# Editing a nanobody against an AMMECR1 domain-containing protein

The surface this nanobody covers is a patchwork of strands, helices and loops, where hydrophobic side chains lie among charged ones. It belongs to an AMMECR1 domain-containing protein from Spirochaetota.

Target sequence: MDRMVHKQLLSLAREAIAGTLTHNPTPLCERLKAENSLPFSLEMGCFVTLKTDKGDLRGCIGNLWGRGPLYQEIPALARQSAFSDPRFHPVTEEELPHLIIEISLLSSMRSIENWSDIRLGIDGVLLTHGYHRAVFLPQVAVEQGWDLPTMLSHLSMKAGLYPQAYLDAACSFEVFQAEVFGEDQL

Starting nanobody: EVQLVESGGGVVQPGRSLRLSCAASGFTLSLFIAHWVRQAPGKGLEWIGNIDDYGATEYNPSLKSLVTISRDDSTNTLYLQMNSLRAEDTAIYYCARYPGGLLGLPDDLGSWGKGTLVTVSS

The predicted pose of the binder on its target:
Amino acid sequence: MDRMVHKQLLSLAREAIAGTLTHNPTPLCERLKAENSLPFSLEMGCFVTLKTDKGDLRGCIGNLWGRGPLYQEIPALARQSAFSDPRFHPVTEEELPHLIIEISLLSSMRSIENWSDIRLGIDGVLLTHGYHRAVFLPQVAVEQGWDLPTMLSHLSMKAGLYPQAYLDAACSFEVFQAEVFGEDQL
Amino acid sequence: EVQLVESGGGVVQPGRSLRLSCAASGFTLSLFIAHWVRQAPGKGLEWIGNIDDYGATEYNPSLKSLVTISRDDSTNTLYLQMNSLRAEDTAIYYCARYPGGLLGLPDDLGSWGKGTLVTVSS
């Protein structure tokens, strides 16, 4: 998506949070809903991440799969990340100007047969073993300096499994790509 | 700041028991999956077990009869009880926490303690 679309999606997220805190209307959401046009009508997995101005995580809620159009899902996830992430206290009005919003848009998932085919820095990975599931975005391994076995060991532990569980024949892997953009990059 | 601090290591005689602690700060431990892992001298990492956010435990089958993992929510502390200690249990013991698989952040990583040394020696 181009930079203007990124700016509008980020504005959509910010107005949802600000509008909730100040009890104000959300005119960008209402306009995009009325237009119901691509790309804002796309249904895709997405995450809304809030960071402090120091870069620390402040909240992050998302879905791996599209559940509705982006003009609807982004505001909902933004509100959840700000007010309903159980790991954090709700965002306050005084705090909001100091937050940085980041959006991740996920491609469709694709099954792969061999974990050795995962491309670090390109592929996000969903690991499934029975009811144990975990996901990493594409940038995670590169940002941490991990090789593929190291990343999969951490992913296994994130799924609640032992580190070498990714070697089990019962594990399945899906890959996806993510388009990641934030207010600090515009 | 997220911190995990292991304690309770030291020198212990074979056949004795030892309880390790992992004090957590900067987050609520019971909302995460927590693991115990050890590294013997010159060896790779060996998984001991974990406790999930529901309190259910899983163990390395080779250690299951010798270890117990528990969590005290009031003190935000993870425990590893080890019984019938053997020389091969000499290792650095680490605790680690991870967010829940799909409910955690895509970029939220595991946090590990610095470890505590257990030496099983006569």

Numbering runs sequentially along each chain, without an antibody scheme. At the start, the binder's CDR1 and CDR2 loops and part of its framework meet the target between M157 and P163, while CDR3 reaches from target H154 across to C60 and R87. All structures and binding outcomes here are computed, not measured.

Each trial edits the current lead, the best design so far.

## Trial 1: E58->R

Binder E58, in CDR2, grazes target H132 and G160. With E58->R in place, the target is predicted to be engaged about as well as by the current lead, which stays. The arginine only brushes H132, so this position is probably too peripheral for its charge to matter.

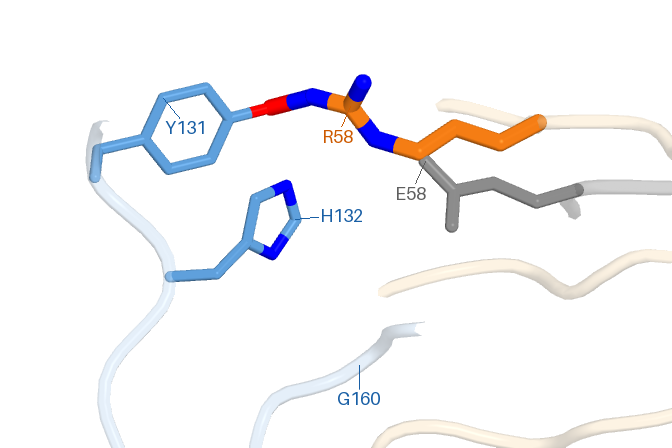
E58->R near target Y131, H132 and G160, with the old side chain gray, the new one orange and target residues blue. These views use one predicted model apiece and draw its polar contacts as dashes; a bond that most other predictions lack is treated as absent in the text.

## Trial 2: G101->Y and D108->L

In CDR3, G101 lightly touches target R133, A134, V135 and K158, while D108 forms a salt bridge with target R87. According to the prediction, tyrosine at 101 and leucine at 108 make the binder worse at holding the target. No reliable pose emerges. Crowding at 101 or the lost charge at 108 could be responsible, and the trial cannot separate them.

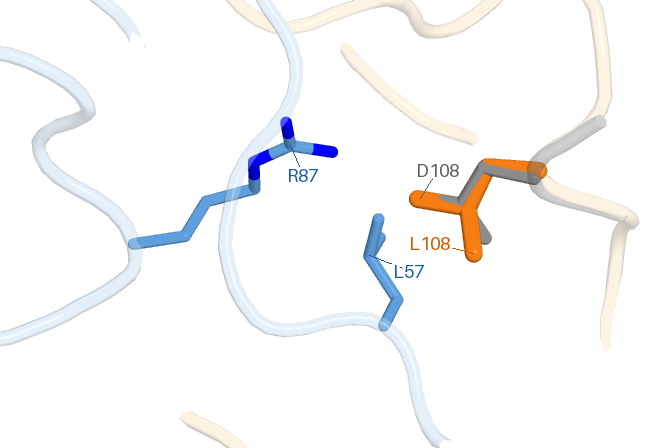
D108->L with target L57 and R87.

## Trial 3: L105->S

L105, in CDR3, rests against target C60. When you put L105->S into the binder, predicted affinity falls. The variant cannot be placed with confidence, but a small, polar serine plausibly gives up the leucine's hydrophobic contact.

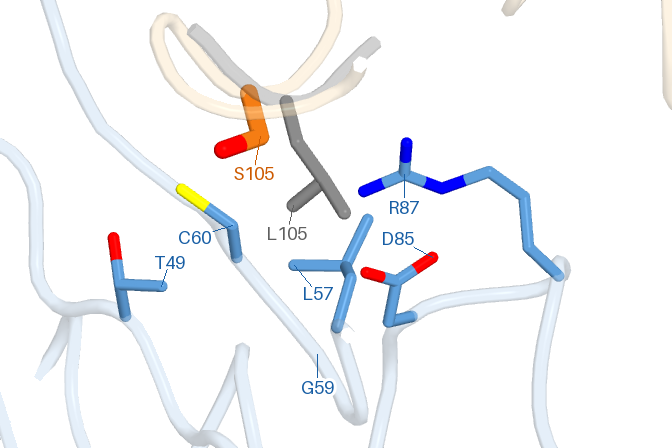
L105->S among target residues including L57, C60 and R87.

## Trial 4: L105->D

The same leucine, lying against target C60, now becomes aspartate. With L105->D in place, modelled binding falls. The pose is again uncertain, though both results suggest that this spot prefers a nonpolar side chain.

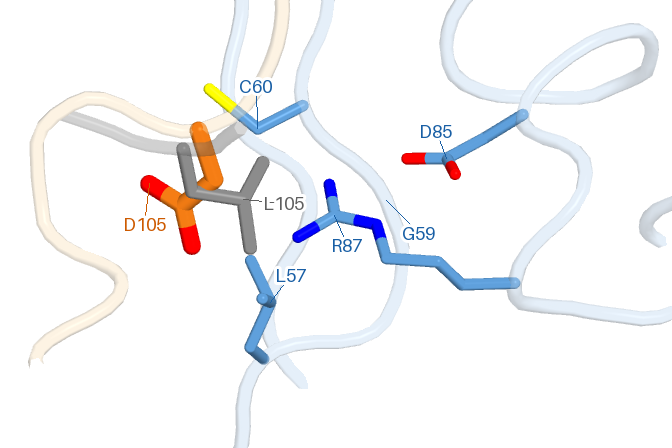
L105->D with target L57, C60, D85 and R87.

## Trial 5: G100->F

This trial puts phenylalanine at G100, a CDR3 residue that just reaches target K158. The predicted call is reduced binding. There is no dependable structure to inspect; the ring may not fit, or the loop may need glycine's backbone freedom.

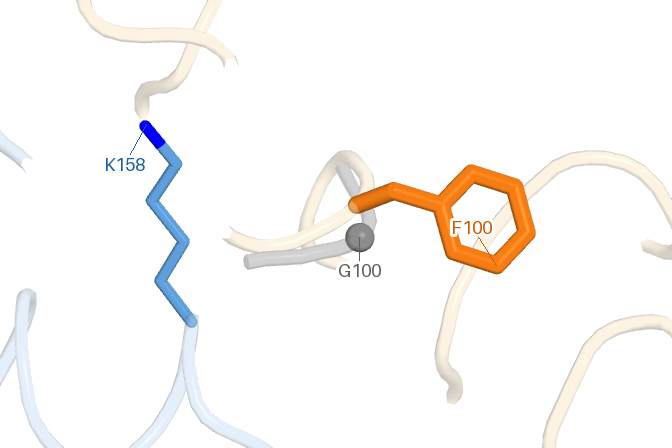
G100->F beside target K158.

## Trial 6: Y98->E

Y98, in CDR3, hydrogen-bonds to target H154 and lies against the helical residues H154, M157 and K158. Placed in the current lead, Y98->E shifts predicted binding sharply for the worse. The new contacts are uncertain, but glutamate probably cannot replace the broad face that an aromatic ring offers the helix.

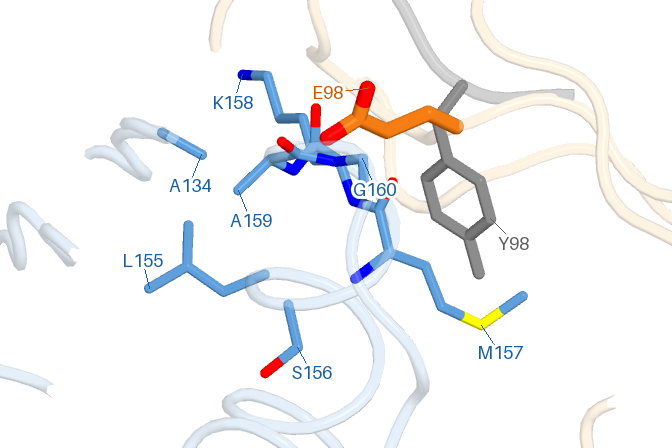
Y98->E laid onto the earlier design's pose, with target residues including M157, K158 and G160.

## Trial 7: A96->V and P106->K

At the base of CDR3, A96 skims target M157; further along, P106 sits against target C60 and L137. With A96->V and P106->K in place, the target is predicted to be engaged less well than by the current lead. No trustworthy pose results. Trading a rigid, nonpolar proline for a flexible, charged lysine is a plausible cause, but the bulkier valine may contribute.

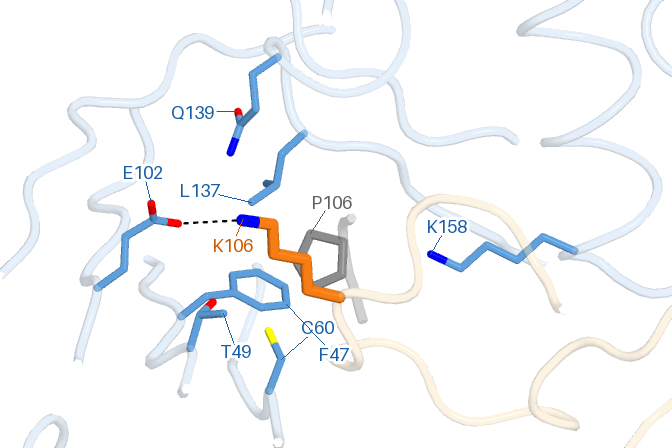
P106->K among target residues including F47, C60, E102 and L137.

## Trial 8: F32->Y and D108->E

Both positions meet target R87: F32 in CDR1 leans on it, and D108 in CDR3 pairs with its charge. According to the prediction, F32->Y and D108->E make the binder better at holding the target, and this variant becomes the current lead.

Y32 keeps the R87 contact. E108 keeps the salt bridge and also nestles against target L57 and R87. Its extra methylene may help, but neither edit can take the credit alone.

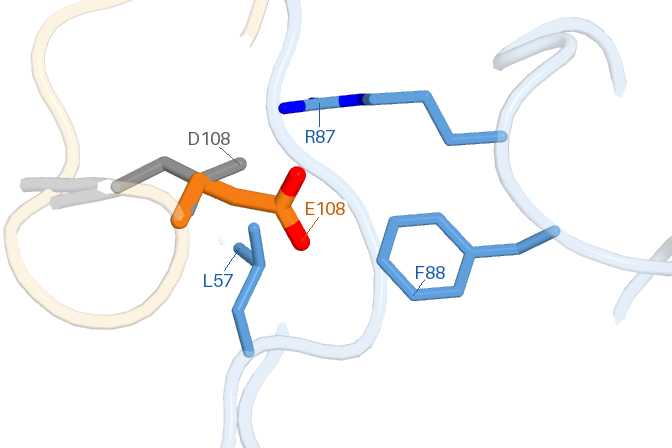
D108->E with target L57, R87 and F88.

## Trial 9: L109->P

In the current lead, CDR3's L109 makes only glancing contact with target F136, V140 and W146. When you put L109->P into the binder, predicted affinity rises, and the edit is carried forward.

The proline settles against target Q144 and W146. Elsewhere, binder W112 gains contact with target H154, while binder L31 and E108 lose their packing against target P86 and L57, respectively. Proline's compact ring often sits well on tryptophan, and its restricted backbone may also steady the loop.

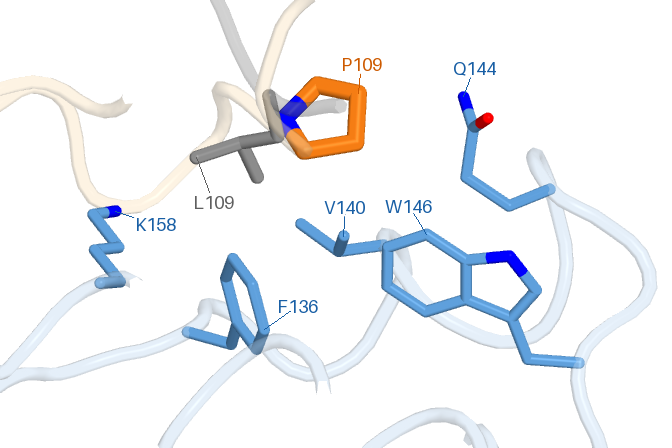
L109->P with target F136, V140, Q144 and W146.

## Trial 10: P109->I

That proline, seated against target Q144 and W146, now becomes isoleucine. With P109->I in place, computed binding falls. Isoleucine keeps both partners and adds target F136, so the contacts do not explain the drop. Proline's shape or stiffness may matter more than added hydrophobic surface.

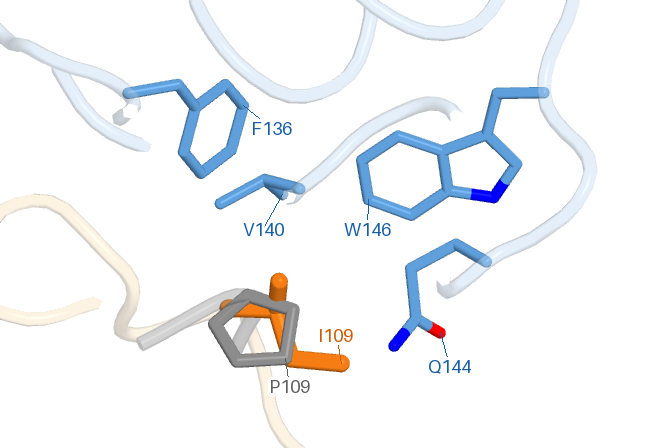
P109->I with target F136, V140, Q144 and W146.

## Trial 11: E58->R

This trial tests E58->R in the updated lead, where the CDR2 glutamate still grazes target H132 and G160. The predicted call is essentially no change in binding, and the edit is not kept.

Arginine touches the same pair just as lightly. Binder E108 loses its salt bridge with target R87, and binder D107 comes near the like-charged target E102, with no evident net cost. Position 58 again looks tolerant of either charge.

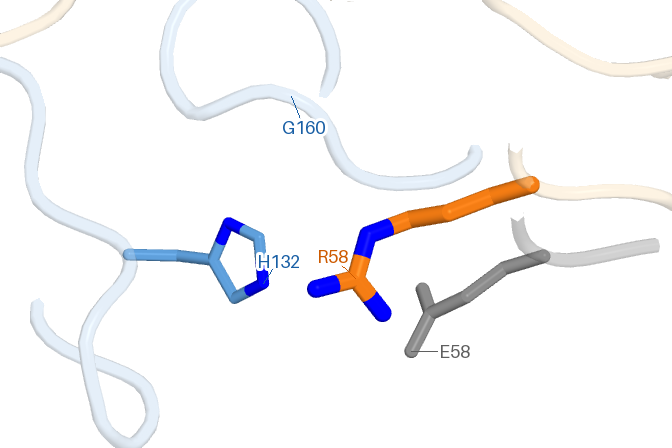
E58->R beside target H132 and G160.

## Trial 12: Y98->E

Binder Y98 still lies along target H154, M157 and K158, hydrogen-bonded to the histidine. Placed in the current lead, Y98->E brings a large, unfavorable shift in predicted binding. The complex cannot be modelled confidently, and the edits gathered so far apparently do not make up for losing the tyrosine.

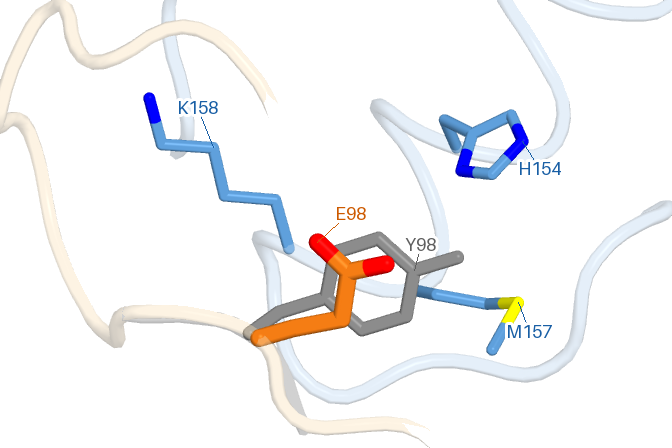
Y98->E with target H154, M157 and K158.

## Trial 13: E108->D

Binder E108 has a salt bridge with target R87 and a backbone hydrogen bond to target K158. With E108->D restoring the original residue, the target is predicted to be engaged better than by the current lead, so this variant takes over.

D108 keeps the backbone bond but lacks the salt bridge, so its contacts do not account for the gain. Perhaps the shorter side chain suits a loop that now has proline next door.

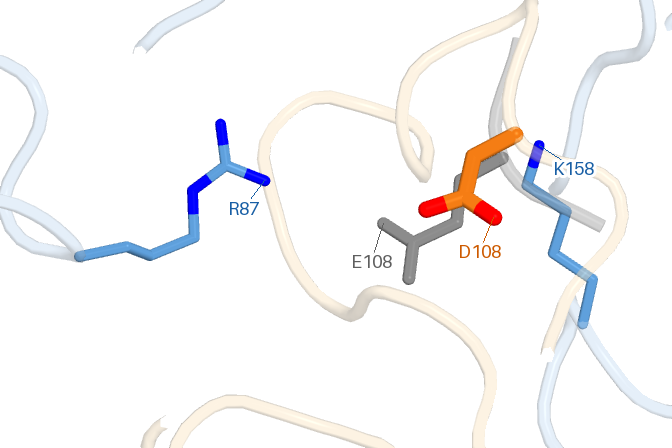
E108->D with target R87 and K158.

## Trial 14: P109->F

Binder P109, resting on target Q144 and W146, is swapped for phenylalanine. With P109->F in place, modelled binding falls.

The new ring contacts both residues plus target F136, and binder Y32 gains contact with target R87. However, binder L103 leaves target L64, and binder D108 loses its backbone bond to target K158. A larger residue without proline's constraint may unsettle the rest of CDR3.

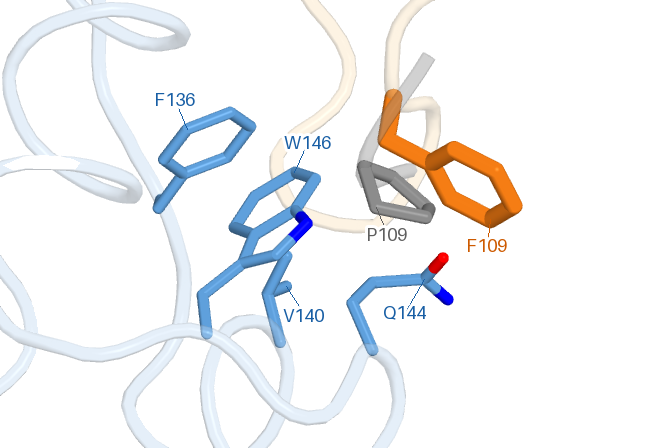
P109->F with target F136, V140, Q144 and W146.

## Trial 15: Y98->A

This trial trims binder Y98, the partner of target H154, M157 and K158, to alanine. The predicted call is greatly reduced binding. No reliable pose is available, but since a neutral replacement also fares badly, the missing tyrosine likely matters more than glutamate's charge did.

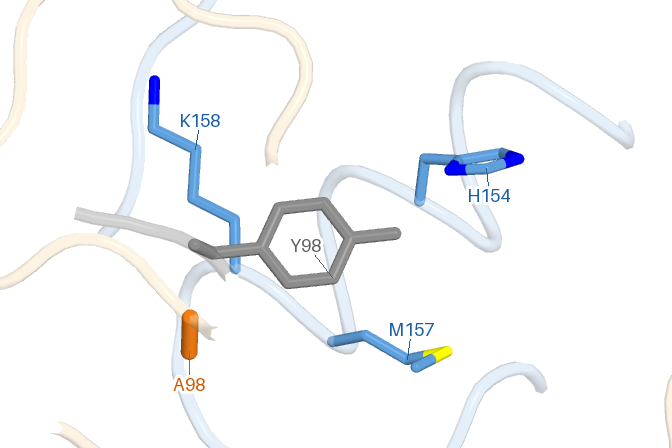
Y98->A with target H154, M157 and K158.

## Trial 16: D107->N

D107, in CDR3, forms a salt bridge with target K51 but also sits near the negatively charged target E102. Placed in the current lead, D107->N leaves predicted binding about where it was, and the edit is not adopted.

Asparagine only brushes target T49, C60, E102, L137 and V140, while binder Y32 picks up contact with target R87. Removing an attraction and a repulsion together may roughly cancel out.

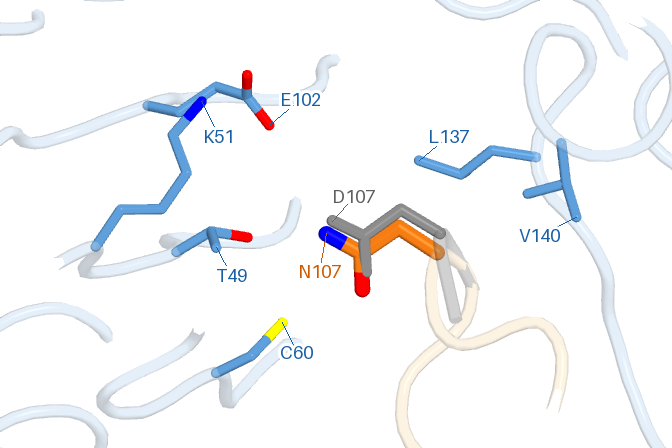
D107->N among target residues including K51, C60 and E102.

## The resulting design: F32->Y and L109->P

The best design overall comes from trial 13: EVQLVESGGGVVQPGRSLRLSCAASGFTLSLYIAHWVRQAPGKGLEWIGNIDDYGATEYNPSLKSLVTISRDDSTNTLYLQMNSLRAEDTAIYYCARYPGGLLGLPDDPGSWGKGTLVTVSS

With position 108 back to aspartate, it differs from the start only by F32->Y and L109->P. It is predicted to bind far better than the starting nanobody, with moderate confidence in the modelled interface. Of the two edits, only L109->P is tested alone, so the contribution of F32->Y remains unknown.

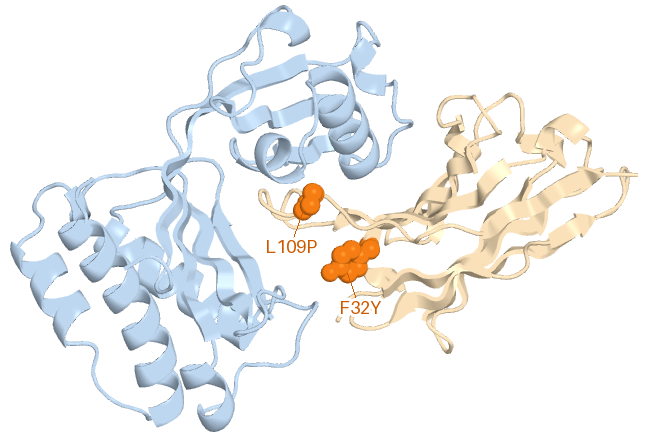
The whole final complex, with the target pale blue, the binder pale orange and the side chains changed by F32->Y and L109->P as orange spheres.

## What this target wants from a binder

Above all, the predictions favor tyrosine at binder position 98, offering a ring and a hydrogen bond to the target helix carrying H154, M157 and K158. Untested contacts surround it: binder H35 and N50 hydrogen-bond to the target backbone at M157 and G160, framework W47 covers target Y162 and P163, and framework W112 meets target H154 and M157.

Along CDR3, they favor a hydrophobic leucine at 105 against target L57, C60 and R87, and proline at 109 against target Q144 and W146. Beside that proline, aspartate is preferred to glutamate at 108. Binder P106, which lies on target F47, V135 and L137, and G101 both look worth keeping, though each is changed only alongside another edit. Position 58 accepts glutamate or arginine, and 107 accepts aspartate or asparagine.

The predictions argue against glutamate or alanine at 98, serine or aspartate at 105, and a bulky ring in place of G100. They also disfavor larger hydrophobic residues at 109, even though these touch more of the target.